Designing an antibody Fv against a YdeI/OmpD-associated family protein

An aspartate in a short loop between helices sits at the heart of this site, ringed by antibody hydrogen bonds. It belongs to the target, a YdeI/OmpD-associated family protein from Myxococcota. Every structure and binding effect here is computed, not measured.

Target sequence: MPGHVRAALDKRDLLEAFRARPRYQQDDYLKWLALAVGEAAKKARLAQFLDELAAGDKFKGEPWSPPPPVARATSPDAG

Starting Fv: VH: QVQLQESGPGLVAPSQSLSITCTVSGFSLSSASLNWVRQPPGKGLEWLGMISSSGSTNYNSALKSRLSISKDNSKSQVFLKMNSLHTDDTARYYCARSWAGMFIYWGQGTTVTVSS VL: DIVLTQSPASLSASVGETVTITCRASGNVKKSLAWYQQKQGKSPQLLVYYTSKLADGVPSRFSGSGSGTQYSLKINSLQPDDFGSYYCQHNYYEITTFGGGTKLEIK

Predicted complex (target, then binder):
Amino acid sequence: MPGHVRAALDKRDLLEAFRARPRYQQDDYLKWLALAVGEAAKKARLAQFLDELAAGDKFKGEPWSPPPPVARATSPDAG
Amino acid sequence: QVQLQESGPGLVAPSQSLSITCTVSGFSLSSASLNWVRQPPGKGLEWLGMISSSGSTNYNSALKSRLSISKDNSKSQVFLKMNSLHTDDTARYYCARSWAGMFIYWGQGTTVTVSS
Amino acid sequence: DIVLTQSPASLSASVGETVTITCRASGNVKKSLAWYQQKQGKSPQLLVYYTSKLADGVPSRFSGSGSGTQYSLKINSLQPDDFGSYYCQHNYYEITTFGGGTKLEIK
């Protein structure tokens, strides 16, 4: 994780919210932030990233909600 | 079970320093943000400051010169120090765990009275 | 720093009534606005977060709304357990503050 992204998460108290996202979202967010071209795009993506973590219901502009829990009566181990 | 417990001196003389300890259980301080909030008798809530999981601190702007927040992750303890007390610092002092900037777990608070 | 102004400072109401408490911010808090309930002698408890999302276990007769600098908490069909104090809190910026509180009393 780049230092400036971690600092921004700490300042907004969003590090735990980021770590609670599925791994594919964590990885994709960091890649998306790194691929921004130009200072305006970098600033806009960082702001969107932090706002989406605070709201908890979007992922890179698309609606998202945590999936429902896997049914507990399953069982043991699906694997 | 998440628990937060404040422990403080009860009574402190003006001009002295206040030290309060928040002892936590049920979660790790290396992964959580902790805040201090106070409430004078019959009055509203006042945020004092935060220490992040990484140890970074933010403070109430009006009180910043008198406040210090630190922690010991291995002891599960967060510390509040406030210097140069006066009677207006009389309050119930809470520690609270935050998540995404909101206070999800609160201690019961400890009353501190600043009086001669 | 953002100043939150709550109104009214106190409010008397009867069981079964609907009340609205407002919170005005001195700058845009981008919907990062929470509400806390504090019953007499108890610690505050999170009630609403991100303007309108209910914390776990909060009844649906509570609702939050707003954007920008203007936010509201509405309580439908007041119950005896709802009397106490209510505080708004913003958390968009590095420094967070509380509103001055609204005391809700039984009429």

Binder residues are marked HC (heavy chain) or LC (light chain), and unmarked residues are the target's. Numbering runs sequentially along each chain. Each variant is made from the best design so far, called the parent, and compared with it.

At the start, D13 hydrogen-bonds with HC S33, HC S98 and the backbone of HC A100 and HC G101, while HC M50 rests against it.

1. HC G101K adds a long side chain where the CDR-H3 backbone bonds to D13. Would it be a gain or a loss for binding? Prediction: neither, so the parent stays. The pose shifts, and the lysine keeps the D13 bond, lies against R12 and D13, and bonds to the K11 backbone. LC Y50 loses contact with A54, which may offset these additions.

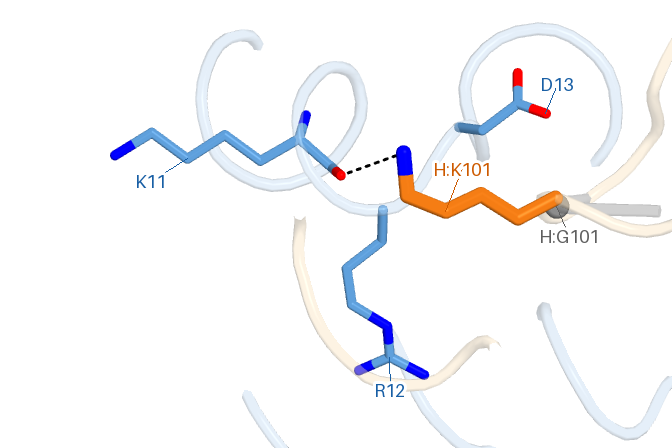
HC G101K beside K11, R12 and D13, with the old side chain gray, the new one orange and target residues blue. The close-ups each come from a single predicted structure, whose polar contacts are dashed; some don't hold up in repeat predictions, and the text doesn't count them.

2. HC S54T/A100Y with LC N91D/E94L alters residues that, respectively, bond to D10, bond to the D13 backbone, graze R12 and rest against K11. Would this variant bind more weakly than the parent, or more strongly? Prediction: far more weakly. No reliable pose emerges. Tyrosine may crowd the loop around D13, but no single change can be blamed.

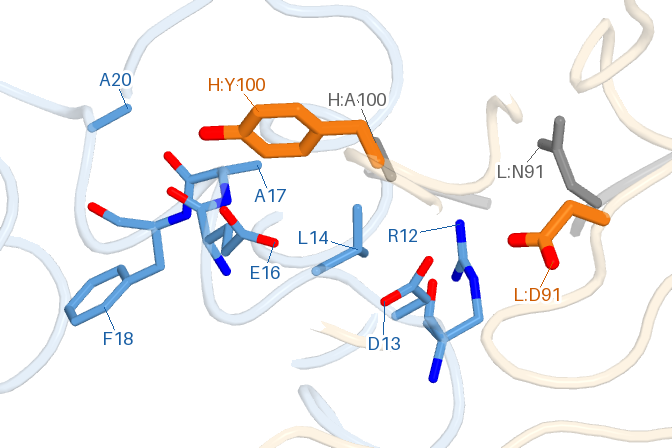
HC A100Y and LC N91D, with R12, D13, E16 and A17.

3. HC S53A/S54D/N58G/S98N replaces residues that, in order, brush L15, bond to D10, brush K11 and bond to D13. Is binding diminished? Prediction: yes, greatly. The variant cannot be placed with confidence. One plausible cause is repulsion between D10 and the new aspartate at HC 54.

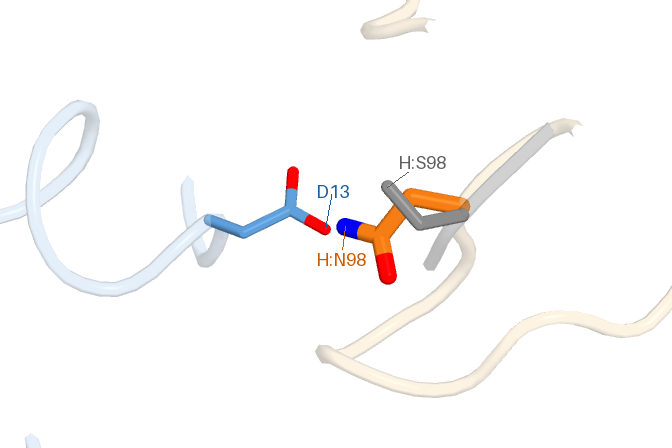
HC S98N beside D13.

4. In HC S31N/S54E/A100Y, the outgoing residues skim E16, bond to D10 and bond to the D13 backbone, respectively. What is the likely effect? Prediction: a large loss in binding, with no dependable pose. Glutamate may repel D10, and tyrosine may again be too bulky, but their effects cannot be separated.

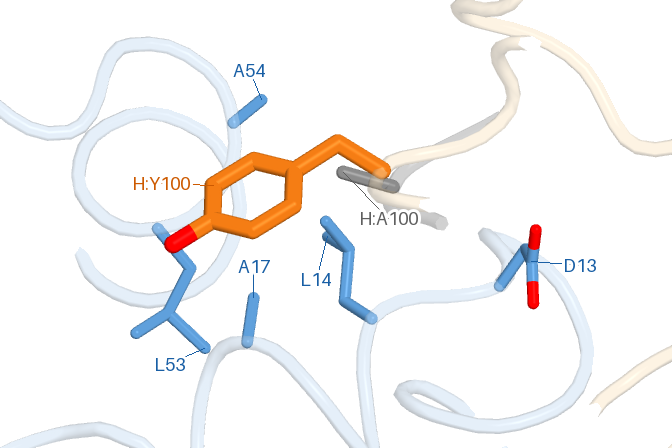
HC A100Y with D13, L14, A17 and A54.

5. HC S52I/S98D with LC Y93L replaces a partner of D13, HC S98, and residues just reaching D10 (HC S52) and K11 (LC Y93). Would this be a gain or a loss for binding? Prediction: a large loss. The pose is uncertain, though an acid in place of the hydroxyl beside D13 would probably repel it.

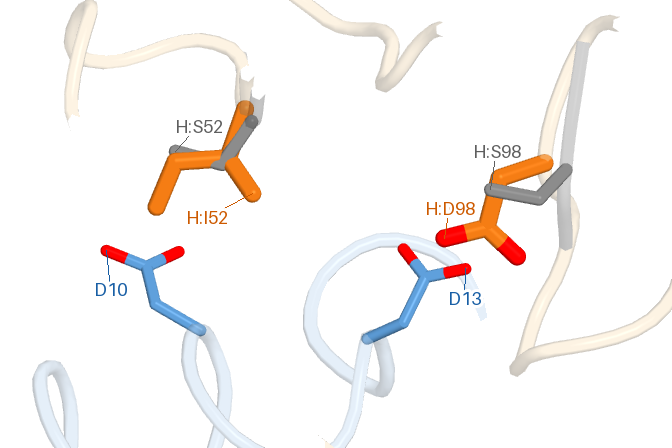
HC S52I/S98D with D10 and D13.

6. LC S32F enlarges a CDR-L1 serine that scarcely reaches R12 and A54. Would the variant bind more weakly or more strongly? Prediction: more strongly, and it becomes the parent. The ring settles against D51, A54 and A55 as the pose shifts and LC Y50 lets go of A54. Small alanine side chains likely leave a nonpolar patch that phenylalanine covers better than serine.

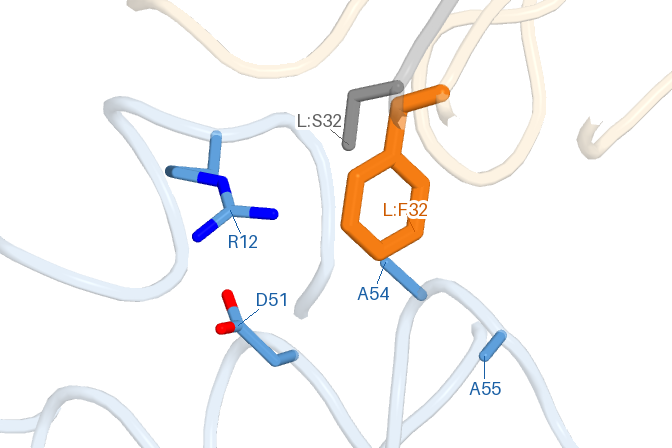
LC S32F with R12, D51, A54 and A55.

7. HC S33Q with LC F32M/E94R replaces a serine bonded to D13, the ring covering D51, A54 and A55, and a glutamate against K11. Is binding diminished? Prediction: yes, severely. Without a trustworthy pose, the reasons are guesses: glutamine may be too long beside D13, methionine lacks the ring's flat face, and arginine may repel K11.

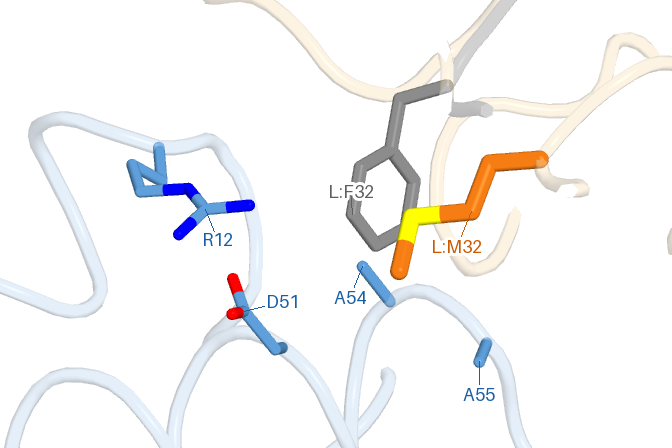
LC F32M with R12, D51, A54 and A55.

8. HC S98T adds a methyl group to a serine that bonds to D13. What is the likely effect? Prediction: no real change in binding, and the parent stays. Threonine makes the same bond, suggesting that either small hydroxyl side chain serves.

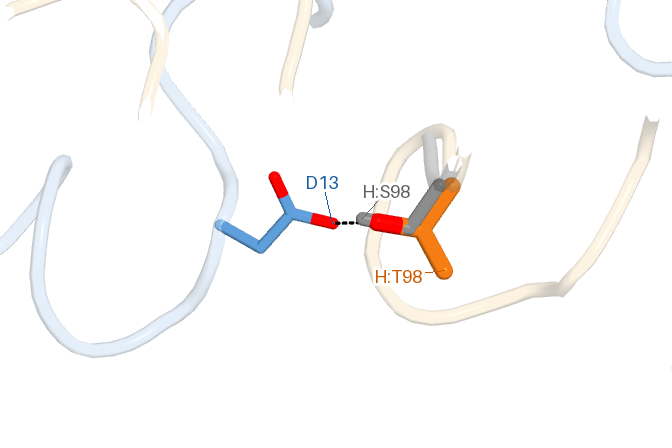
HC S98T beside D13.

9. In HC S31H/N58Q/R97L/S98N, the old residues respectively graze E16, make no lasting contact, form a salt bridge with E16 and bond to D13. Is this a gain or a loss for binding? Prediction: a large loss. Leucine gives up the salt bridge, glutamine stays out of contact, and histidine only skims the target. Asparagine still bonds to D13, but in the shifted pose HC A100 and HC G101 no longer do. The lost bridge and backbone bonds probably outweigh new contacts from HC S53 to E16 and HC W99 to A20.

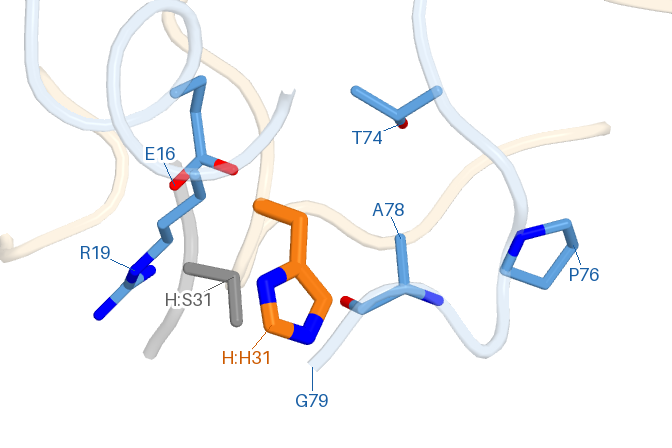
HC S31H with E16, R19, T74 and P76.

10. LC I95M alters a CDR-L3 residue with no persistent target contact. Would binding be weaker or stronger? Prediction: roughly equal, so the change is not kept. The pose shifts, but methionine also stays out of contact, which may explain the tie.

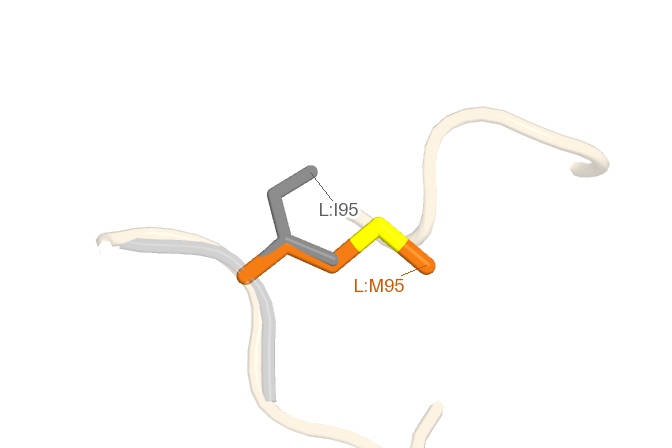
LC I95M, with no target residue near enough to draw.

11. HC N58D/S98D/G101I with LC Y50H replaces the noncontacting HC N58, the D13 partners HC S98 and HC G101, and a tyrosine resting on A55. Is binding diminished? Prediction: yes, sharply. No clear pose results. As in variant 5, an aspartate facing D13 is a suspect, though the other changes may contribute.

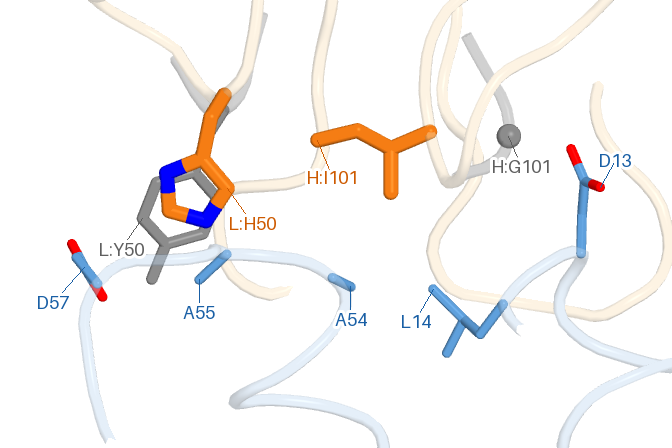
LC Y50H and HC G101I with D13, A54, A55 and D57.

12. HC S31A/S52D/S53N with LC Y92L replaces serines that lightly touch E16, D10 and L15, respectively, and a tyrosine that lies against R12 and bonds to it through its own backbone. What is the likely effect? Prediction: a large loss in binding. HC D52 brings negative charge close to D10, the pose shifts, and HC S54 loses its D10 bond. Leucine keeps the backbone bond to R12 but not the packing, while the other new residues remain peripheral. Repulsion and lost packing may both matter.

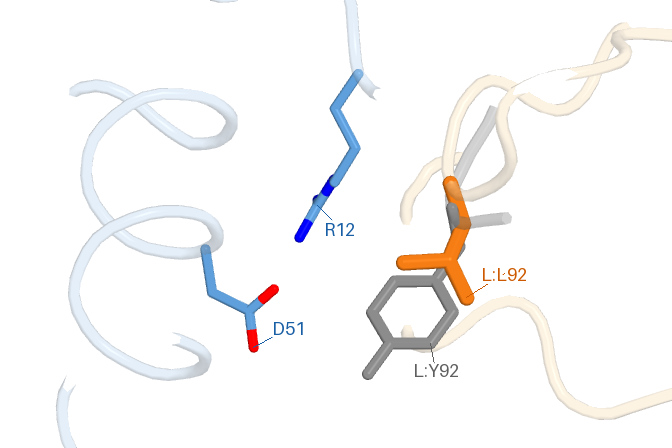
LC Y92L with R12 and D51.

13. HC W99Y/F103L with LC K53R replaces a tryptophan against E16 and A17, a phenylalanine without steady target contact, and a lysine that pairs with D57 and bonds to the A55 backbone. Would this be a gain or a loss for binding? Prediction: a gain, and this variant becomes the parent. Tyrosine and arginine preserve the old contacts, leucine adds none, and HC S52 now bonds to D10 in a shifted pose. Better overall seating may be the reason, but no individual change can be credited.

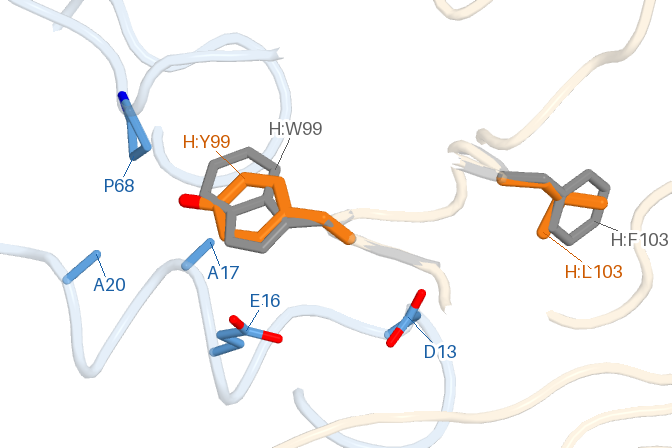
HC W99Y/F103L with D13, E16, A17 and A20.

14. In LC T51A/Y93D/E94G/I95M, the only outgoing residue in steady contact is LC E94, against K11. Would the variant bind more weakly or more strongly? Prediction: more strongly, and all these changes carry forward. LC D93 and LC G94 merely brush K11. As the pose shifts, LC K30 forms a salt bridge with D51 and LC N91 bonds to the R12 backbone, while bonds from HC N58 to K11 and LC Y92 to R12 disappear. The benefit may be indirect, perhaps through a resettled CDR-L3.

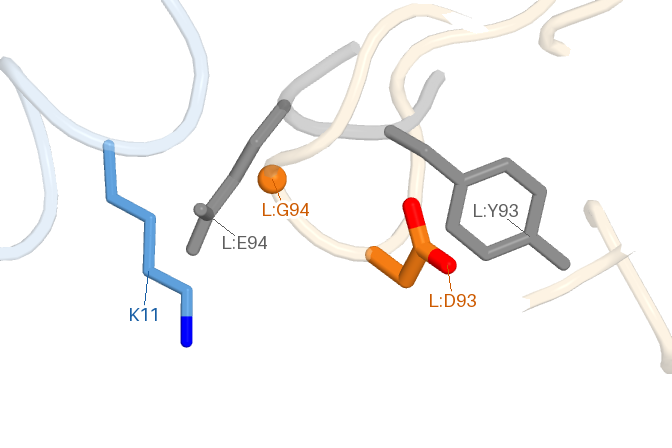
LC Y93D/E94G beside K11.

15. HC S52N/S98W with LC F32N replaces serines bonded to D10 and D13, and the ring over D51, A54 and A55. Is binding diminished? Prediction: yes, greatly, and the parent stays. No convincing pose is found. Tryptophan may overfill the space beside D13, and asparagine at LC 32 probably covers the alanines poorly.

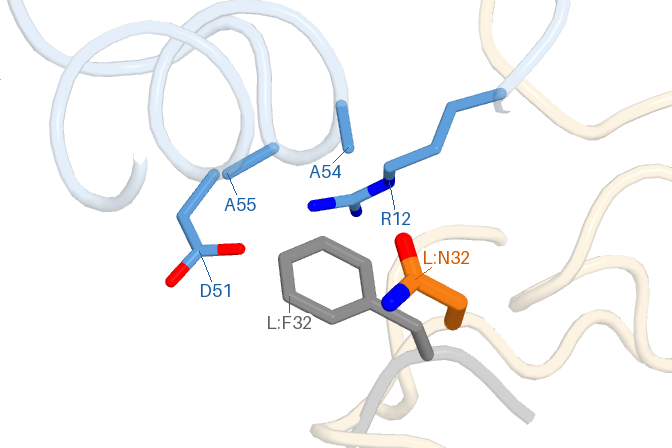
LC F32N with R12, D51, A54 and A55.

The best design is variant 14, predicted to bind far better than the start, with a confidently modelled interface. It carries HC W99Y/F103L and LC S32F/T51A/K53R/Y93D/E94G/I95M.

Final Fv: VH: QVQLQESGPGLVAPSQSLSITCTVSGFSLSSASLNWVRQPPGKGLEWLGMISSSGSTNYNSALKSRLSISKDNSKSQVFLKMNSLHTDDTARYYCARSYAGMLIYWGQGTTVTVSS VL: DIVLTQSPASLSASVGETVTITCRASGNVKKFLAWYQQKQGKSPQLLVYYASRLADGVPSRFSGSGSGTQYSLKINSLQPDDFGSYYCQHNYDGMTTFGGGTKLEIK

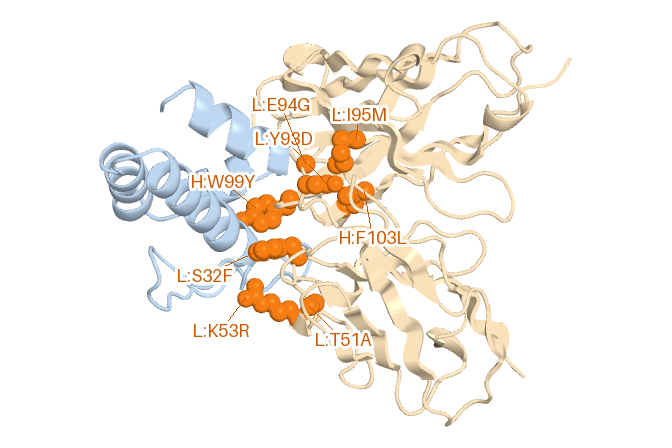
The final complex, with the target pale blue, the binder pale orange and side chains that differ from the start as orange spheres.

The predictions favor a close, uncharged surround for D13: small hydroxyl side chains at HC 33 and HC 98, methionine at HC 50, and backbone bonds from HC 100 and HC 101. D10 likewise takes serines, at HC 52, HC 54 and HC 56. The outlying acids pair with positive side chains: E16 with HC R97, D51 with LC K30, and D57 with LC R53.

Aromatic rings supply much of the packing. Phenylalanine at LC 32, over D51, A54 and A55, is the only change predicted to help when tried alone. Tyrosines at HC 99, LC 50 and LC 92 cover E16 and A17, A55, and R12, respectively, and HC Y105 bonds to the T74 backbone.

The predictions argue against acids facing D10 or D13, bulky residues at HC 98 or HC 100, and giving up the E16 salt bridge or the LC 32 ring. These cautions are inferences, since each comes from variants with several changes.